Interviewer: The target is acyl-protein thioesterase 1 from Eurotiomycetidae, possibly just one domain: MSPSKKSYPEPLVVPPLSPAEHTHTFIILHGRGSNAERFGLELLRSGNLSARLPTVKFIFPTASKRRSRILKKISINQWFDNYSLEDPGQRTELQIDGLCETGAFLRELIEREV

The starting minibinder has 64 residues: MPKRITVIKVNEKNNIVGVLSFRPDDDDDSIEEILRGYSGPTELEIALMRILRAELRELRRRRR

Structure prediction before any mutation:
Amino acid sequence: MSPSKKSYPEPLVVPPLSPAEHTHTFIILHGRGSNAERFGLELLRSGNLSARLPTVKFIFPTASKRRSRILKKISINQWFDNYSLEDPGQRTELQIDGLCETGAFLRELIEREV
Amino acid sequence: MPKRITVIKVNEKNNIVGVLSFRPDDDDDSIEEILRGYSGPTELEIALMRILRAELRELRRRRR
Repeated sequence: MSPSKKSYPEPLVVPPLSPAEHTHTFIILHGRGSNAERFGLELLRSGNLSARLPTVKFIFPTASKRRSRILKKISINQWFDNYSLEDPGQRTELQIDGLCETGAFLRELIEREV
Repeated sequence: MPKRITVIKVNEKNNIVGVLSFRPDDDDDSIEEILRGYSGPTELEIALMRILRAELRELRRRRR
């Protein structure tokens, strides 16, 4: 199954400072309405994460834009849409396409990392 | 090639809402188990997660 077609921006990739000792890759998915640069650069800067975690590669992908039901169909970066933020289990059948697209994207991203 | 890949999802309030961790050379015929959650941490991963959680808390405070 390959729901190909959603165009995803290039992820923000931060190599480990100690690449000979690359132990972990952290793929960190931003919250609804953000993006890799807004979230990832601020997190890296405020925490000095690369120096504190020199064997870790960080990957911050950006979700595709998709319509937000909560924001009256304005398109935002989100991995899947929610019917309600207060009850995220409500109407979860509406999230299936987004979850499948996100899963396929993550699988491809992980496969490139391996 | 890393020894472990960890996927972390954060919500719009900068809380961690999902963690998935695995070794790249693991058999992947159970994607449900991988997606279902955290398979148990290495000691380095515990340290990384503690640091990350602390920084996400700080990011939340600064958004106020």

Where does it sit?

Designer: Its first strand pairs with the target's backbone from Thr23 to Gly31, and its helix lies against target residues including His24, Phe26, Phe39 and Leu53. All structures and outcomes here are computed, and none has been checked by experiment.

Interviewer: The first trial swaps two binder residues, M1S+E12D. What happens?

Designer: Met1 rests on target Val114, while Glu12 grazes target Gly31 and Arg32. The pair is predicted to be neutral, so the start remains the running best. Both new residues only brush the target, suggesting that the methionine's packing matters little.

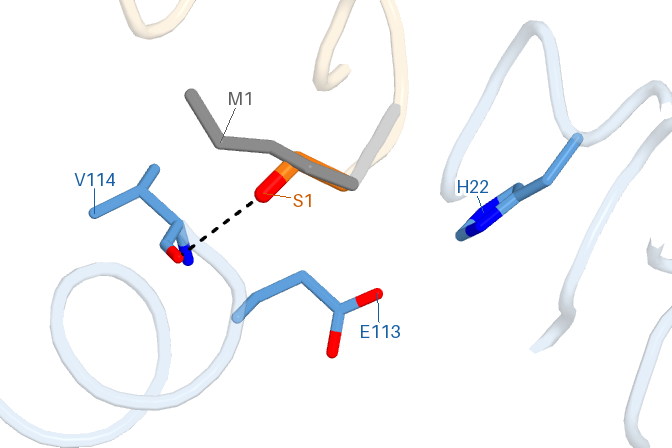
M1S near target His22, Glu113 and Val114, with the old side chain gray, the new one orange and target residues blue. In every panel, a dashed line is a polar contact in that particular model; the text counts only contacts that most of the models share.

Interviewer: And R4Y+T6V?

Designer: These strand residues hydrogen-bond to the target backbone and lie against its His24 and Phe26. The design ranks about the same and is not kept. Both replacements preserve those contacts, probably because backbone pairing tolerates different side chains.

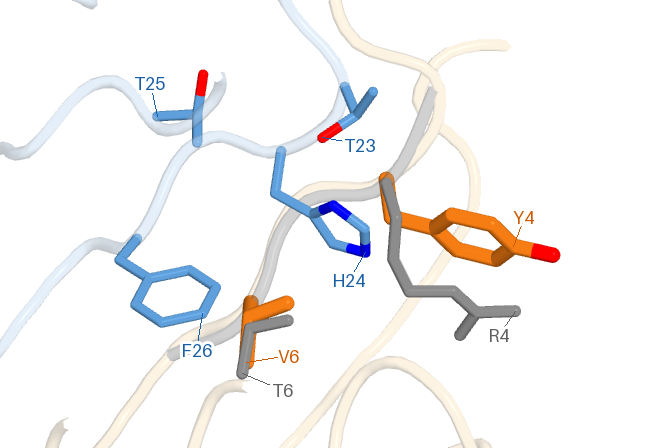
R4Y+T6V beside target Thr23, His24, Thr25 and Phe26.

Interviewer: What about N11Q?

Designer: Asn11 only skims target Gly31. The swap brings a large predicted loss. The binder can no longer be placed reliably, so contacts cannot explain the cost of one extra methylene.

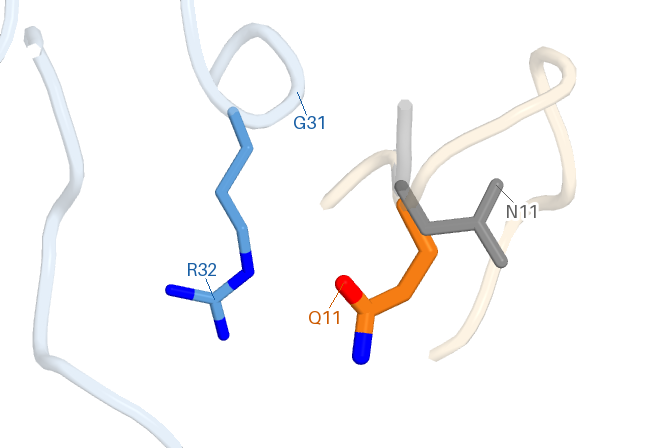
N11Q near target Gly31 and Arg32.

Interviewer: How does R36Q+L44A fare?

Designer: Arg36, in a loop, has no consistent partner; Leu44, in the helix, touches target His24. The modelled interaction gets stronger, making this the running best. The pose shifts: Ala44 meets target Phe80, and the binder helix now runs along target Leu99, Leu106 and Arg107. Binder Gln36 still lacks a partner, so the smaller alanine may be what permits the move, though neither swap is tested alone.

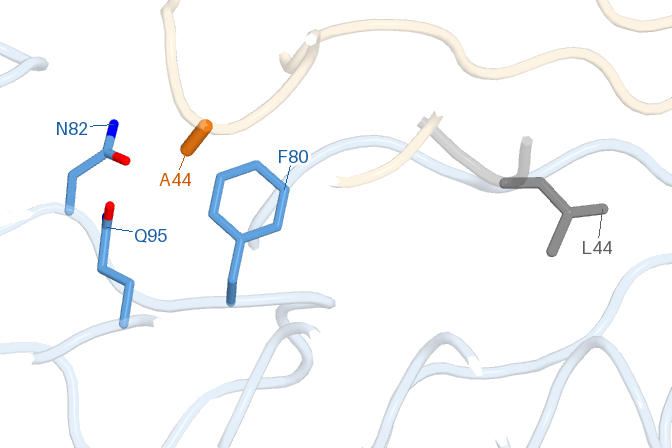
L44A with target Phe80, Asn82 and Gln95, the old binder overlaid on the new pose.

Interviewer: What does E12S do on that background?

Designer: Glu12 still grazes target Gly31 and Arg32. The ranking hardly moves, and the running best stands. Serine makes the same faint contacts, suggesting a tolerant loop position.

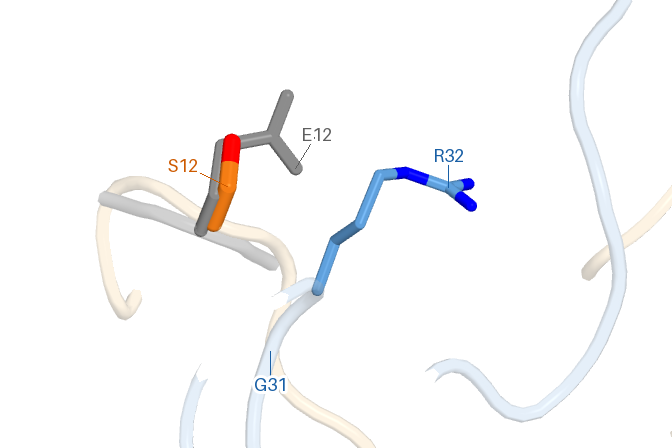
E12S beside target Gly31 and Arg32.

Interviewer: And F22L+E55D?

Designer: Phe22, on the second strand, touches target Ile110, and the helix's Glu55 forms a salt bridge with target Arg107. This pair is predicted to impair binding. Leucine keeps its contact, but aspartate has no stable partner here. The lost bridge may contribute, as may the missing aromatic ring.

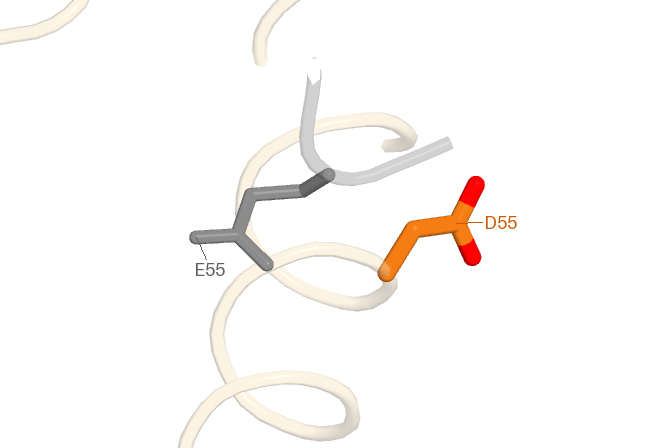
E55D, the old binder overlaid on the new pose, with no target residue near enough to draw.

Interviewer: What happens with E45D?

Designer: Glu45, in the helix, lies against target Phe80. The predicted gain is large, and the swap is carried forward. Aspartate only brushes that ring, while binder Pro2 regains contacts with target His22, His24 and Thr25. Drawing a carboxylate back from an aromatic surface may let the binder settle more comfortably.

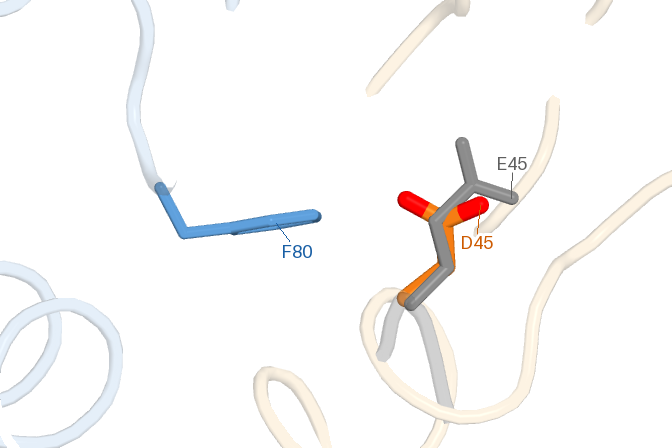
E45D beside target Phe80.

Interviewer: How about L59I+R62E?

Designer: Near the helix's end, Leu59 touches target Glu111, and Arg62 sits near the similarly positive target Arg107. This ranks better and becomes the running best. Ile59 contacts target Arg107, Ile110, Glu111 and Val114. Glu62 forms a salt bridge with target Arg107, although it also approaches the negative Glu111. Broader packing and charge reversal could both help.

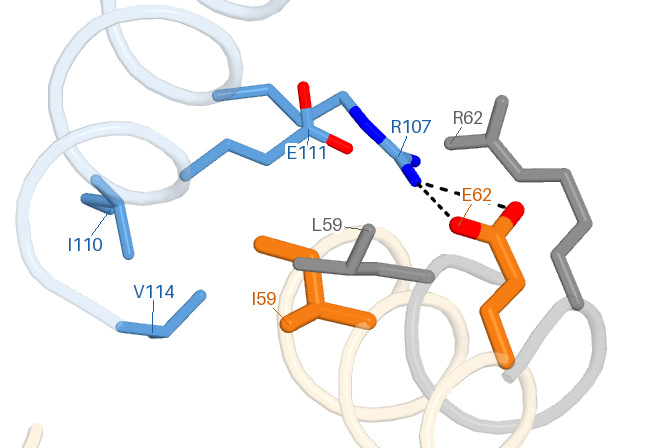
L59I+R62E with target Arg107, Ile110, Glu111 and Val114.

Interviewer: What of R4F+N14R?

Designer: Arg4 pairs with the target strand and touches its His24; Asn14, in a loop, meets target Phe39. The modelled interaction gets weaker. Both replacements keep those contacts, leaving the cause unclear, though binder Phe22 and Glu43 lose their packing elsewhere.

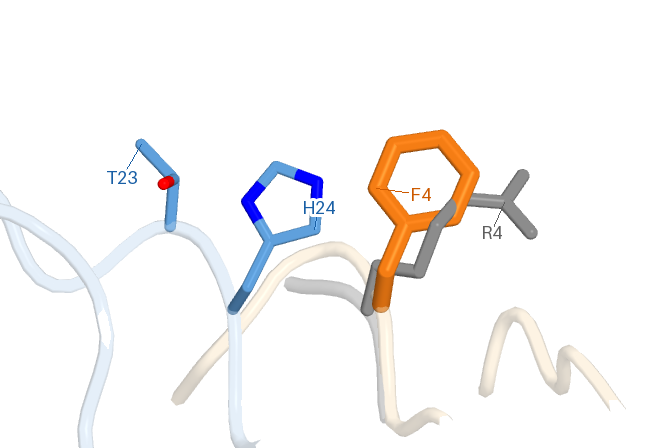
R4F beside target Thr23 and His24.

Interviewer: And L48Y+E55D?

Designer: The helix's Leu48 rests on target Thr102, and Glu55 pairs with target Arg107. The result ranks far worse. Tyrosine additionally reaches target Phe80 and Leu99, while binder Lys9 loses target Trp79. Aspartate keeps the salt bridge this time, so crowding by tyrosine is plausible, though not isolated.

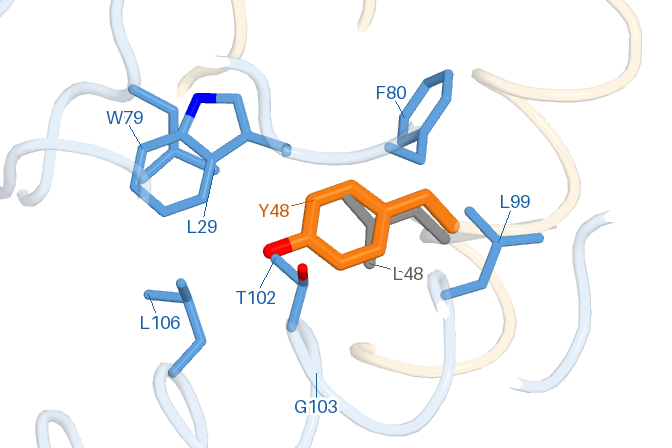
L48Y among target Leu29, Trp79, Phe80, Leu99, Thr102, Gly103 and Leu106.

Interviewer: What does L52N do?

Designer: Leu52, in mid-helix, sits against target Leu106. The swap is predicted to be strongly deleterious. Asparagine touches the same leucine, but probably pays for burying a polar amide against a hydrophobic surface.

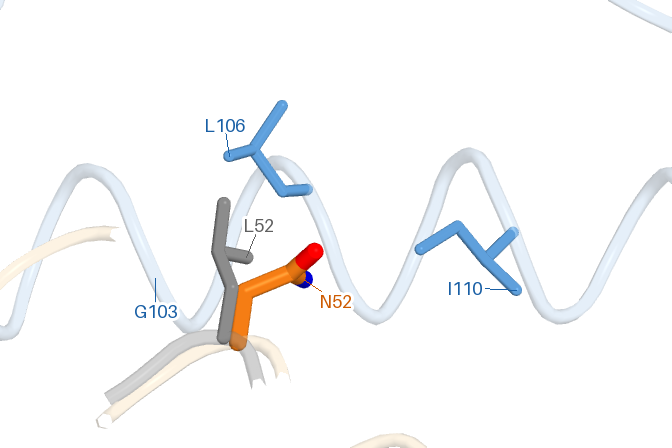
L52N with target Gly103, Leu106 and Ile110.

Interviewer: How does K9A+I51L compare?

Designer: The strand's Lys9 lies along target Leu29, Trp79 and Phe80; the helix's Ile51 meets target Leu99. There is a large predicted loss. Alanine reaches neither aromatic ring, and leucine shifts to target Cys100 and Gly103. Either change could loosen the hydrophobic packing.

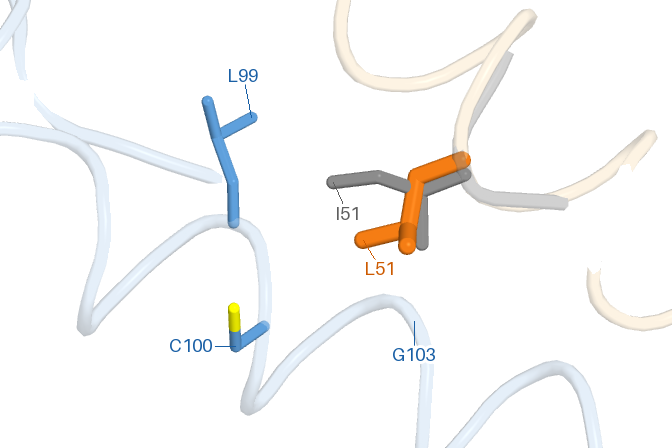
I51L near target Leu99, Cys100 and Gly103.

Interviewer: What about I5T+E62K?

Designer: The strand's Ile5 touches target Ile110 and Glu113, while Glu62 pairs with target Arg107. Predicted binding weakens. Threonine contacts target Ile27 and Val114 instead, and lysine finds no lasting partner. Altered packing and the lost salt bridge may share the cost.

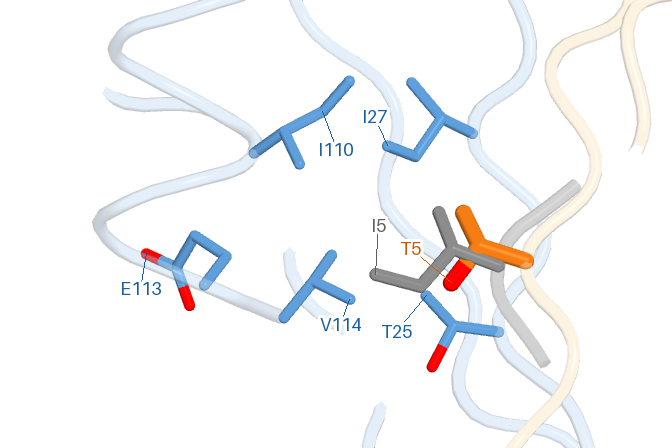
I5T with target Thr25, Ile27, Ile110, Glu113 and Val114.

Interviewer: And K9D+E55I?

Designer: Lys9 spans target Leu29, Trp79 and Phe80, and Glu55 bridges to target Arg107. The modelled interaction gets much weaker. Aspartate loses both rings, isoleucine touches target Gly103 and Arg107 without a charge pairing, and binder Val10 loses a backbone hydrogen bond. Both replacements of Lys9 are short, hinting that reach matters, but neither comes alone.

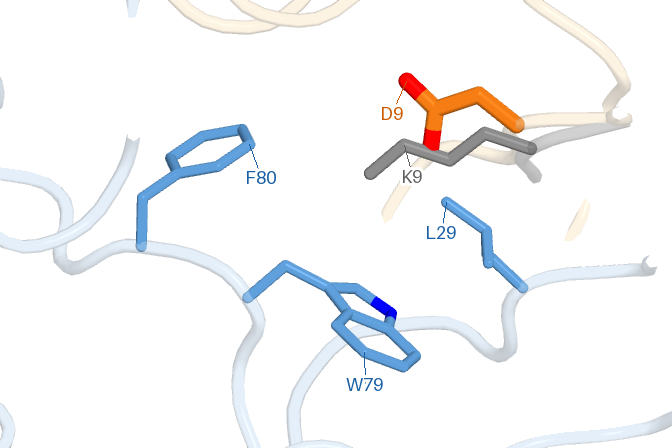
K9D beside target Leu29, Trp79 and Phe80.

Interviewer: What comes of E43A+L52Q?

Designer: Glu43, at the helix's start, touches target Gly89, and Leu52 meets target Leu106. Together the swaps are predicted to impair binding severely. Alanine loses its contact, while glutamine stays against the leucine. As with asparagine, an amide there probably fits poorly, though E43A may add to the loss.

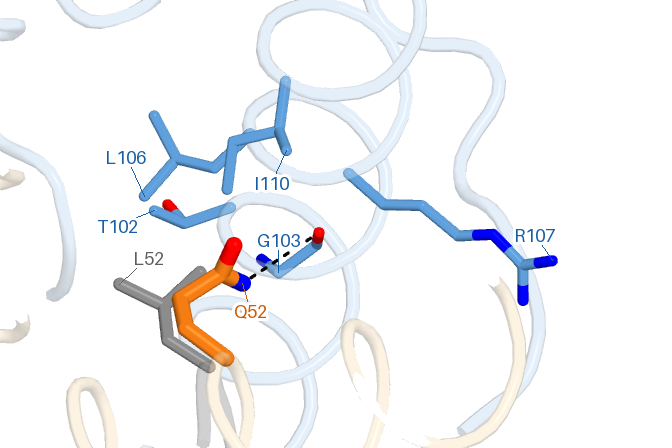
L52Q among target Thr102, Gly103, Leu106, Arg107 and Ile110.

Interviewer: How about P24I+T42H?

Designer: These loop residues touch target Val114 and Pro88, respectively. The design ranks worse. Isoleucine keeps its contact and histidine does not; that, or losing proline's rigidity, may be responsible.

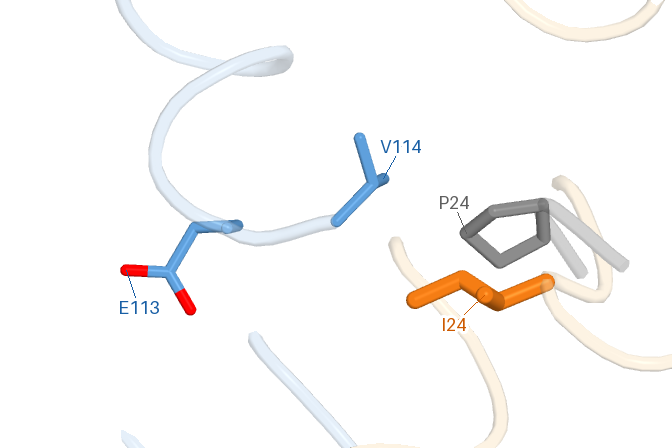
P24I near target Glu113 and Val114.

Interviewer: And K3Y+R63I?

Designer: Lys3 grazes target Thr23, and Arg63 rests on target Val114. The pair is predicted to be deleterious. Tyrosine gains packing with target His22, Thr23, Thr25 and Glu113, and hydrogen-bonds to that glutamate. However, binder Ile63 has no steady partner and binder Ile5 loses target Ile110, which may outweigh the additions.

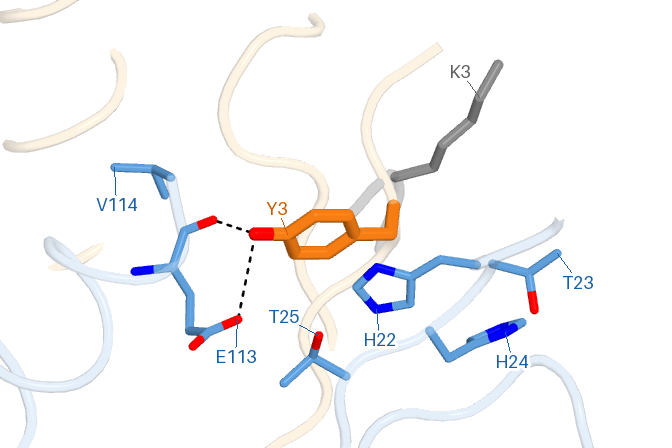
K3Y with target His22, Thr23, His24, Thr25, Glu113 and Val114.

Interviewer: Which design is best overall?

Designer: The one carrying R36Q+L44A+E45D+L59I+R62E, which ranks far better than the start and has a confidently predicted interface: MPKRITVIKVNEKNNIVGVLSFRPDDDDDSIEEILQGYSGPTEADIALMRILRAELREIRRERR

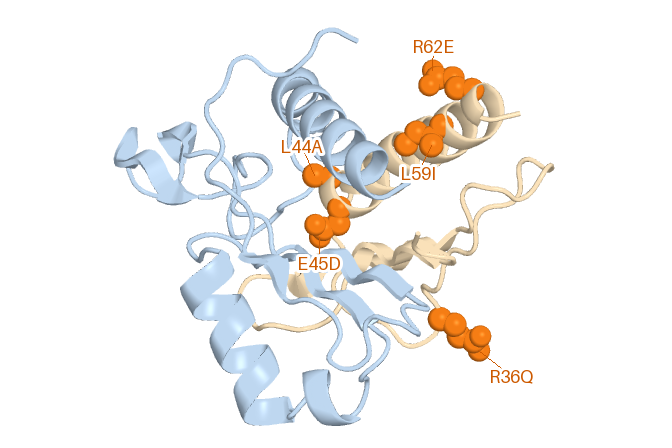
The final complex, target pale blue and binder pale orange, with side chains that differ from the start as orange spheres.

Interviewer: What does this target want from a binder?

Designer: The predictions favor a strand, binder Arg4 to Val10, paired with target Thr23 to Leu29, and a helix lying along target Leu99 to Val114. Hydrophobic binder residues line that interface: Ile5, Leu48, Ile51, Leu52, Leu56 and Ile59. The clearest evidence, from single swaps, favors leucine at binder position 52, the short aspartate at 45 beside target Phe80, and asparagine over glutamine at 11.

Paired swaps suggest, less certainly, a small residue at binder position 44, a long one at 9 to reach target Trp79 and Phe80, and acids at 55 and 62 facing target Arg107. The predictions argue against amides at binder position 52 and, tentatively, against a bulky ring at 48 or a positive charge at 62.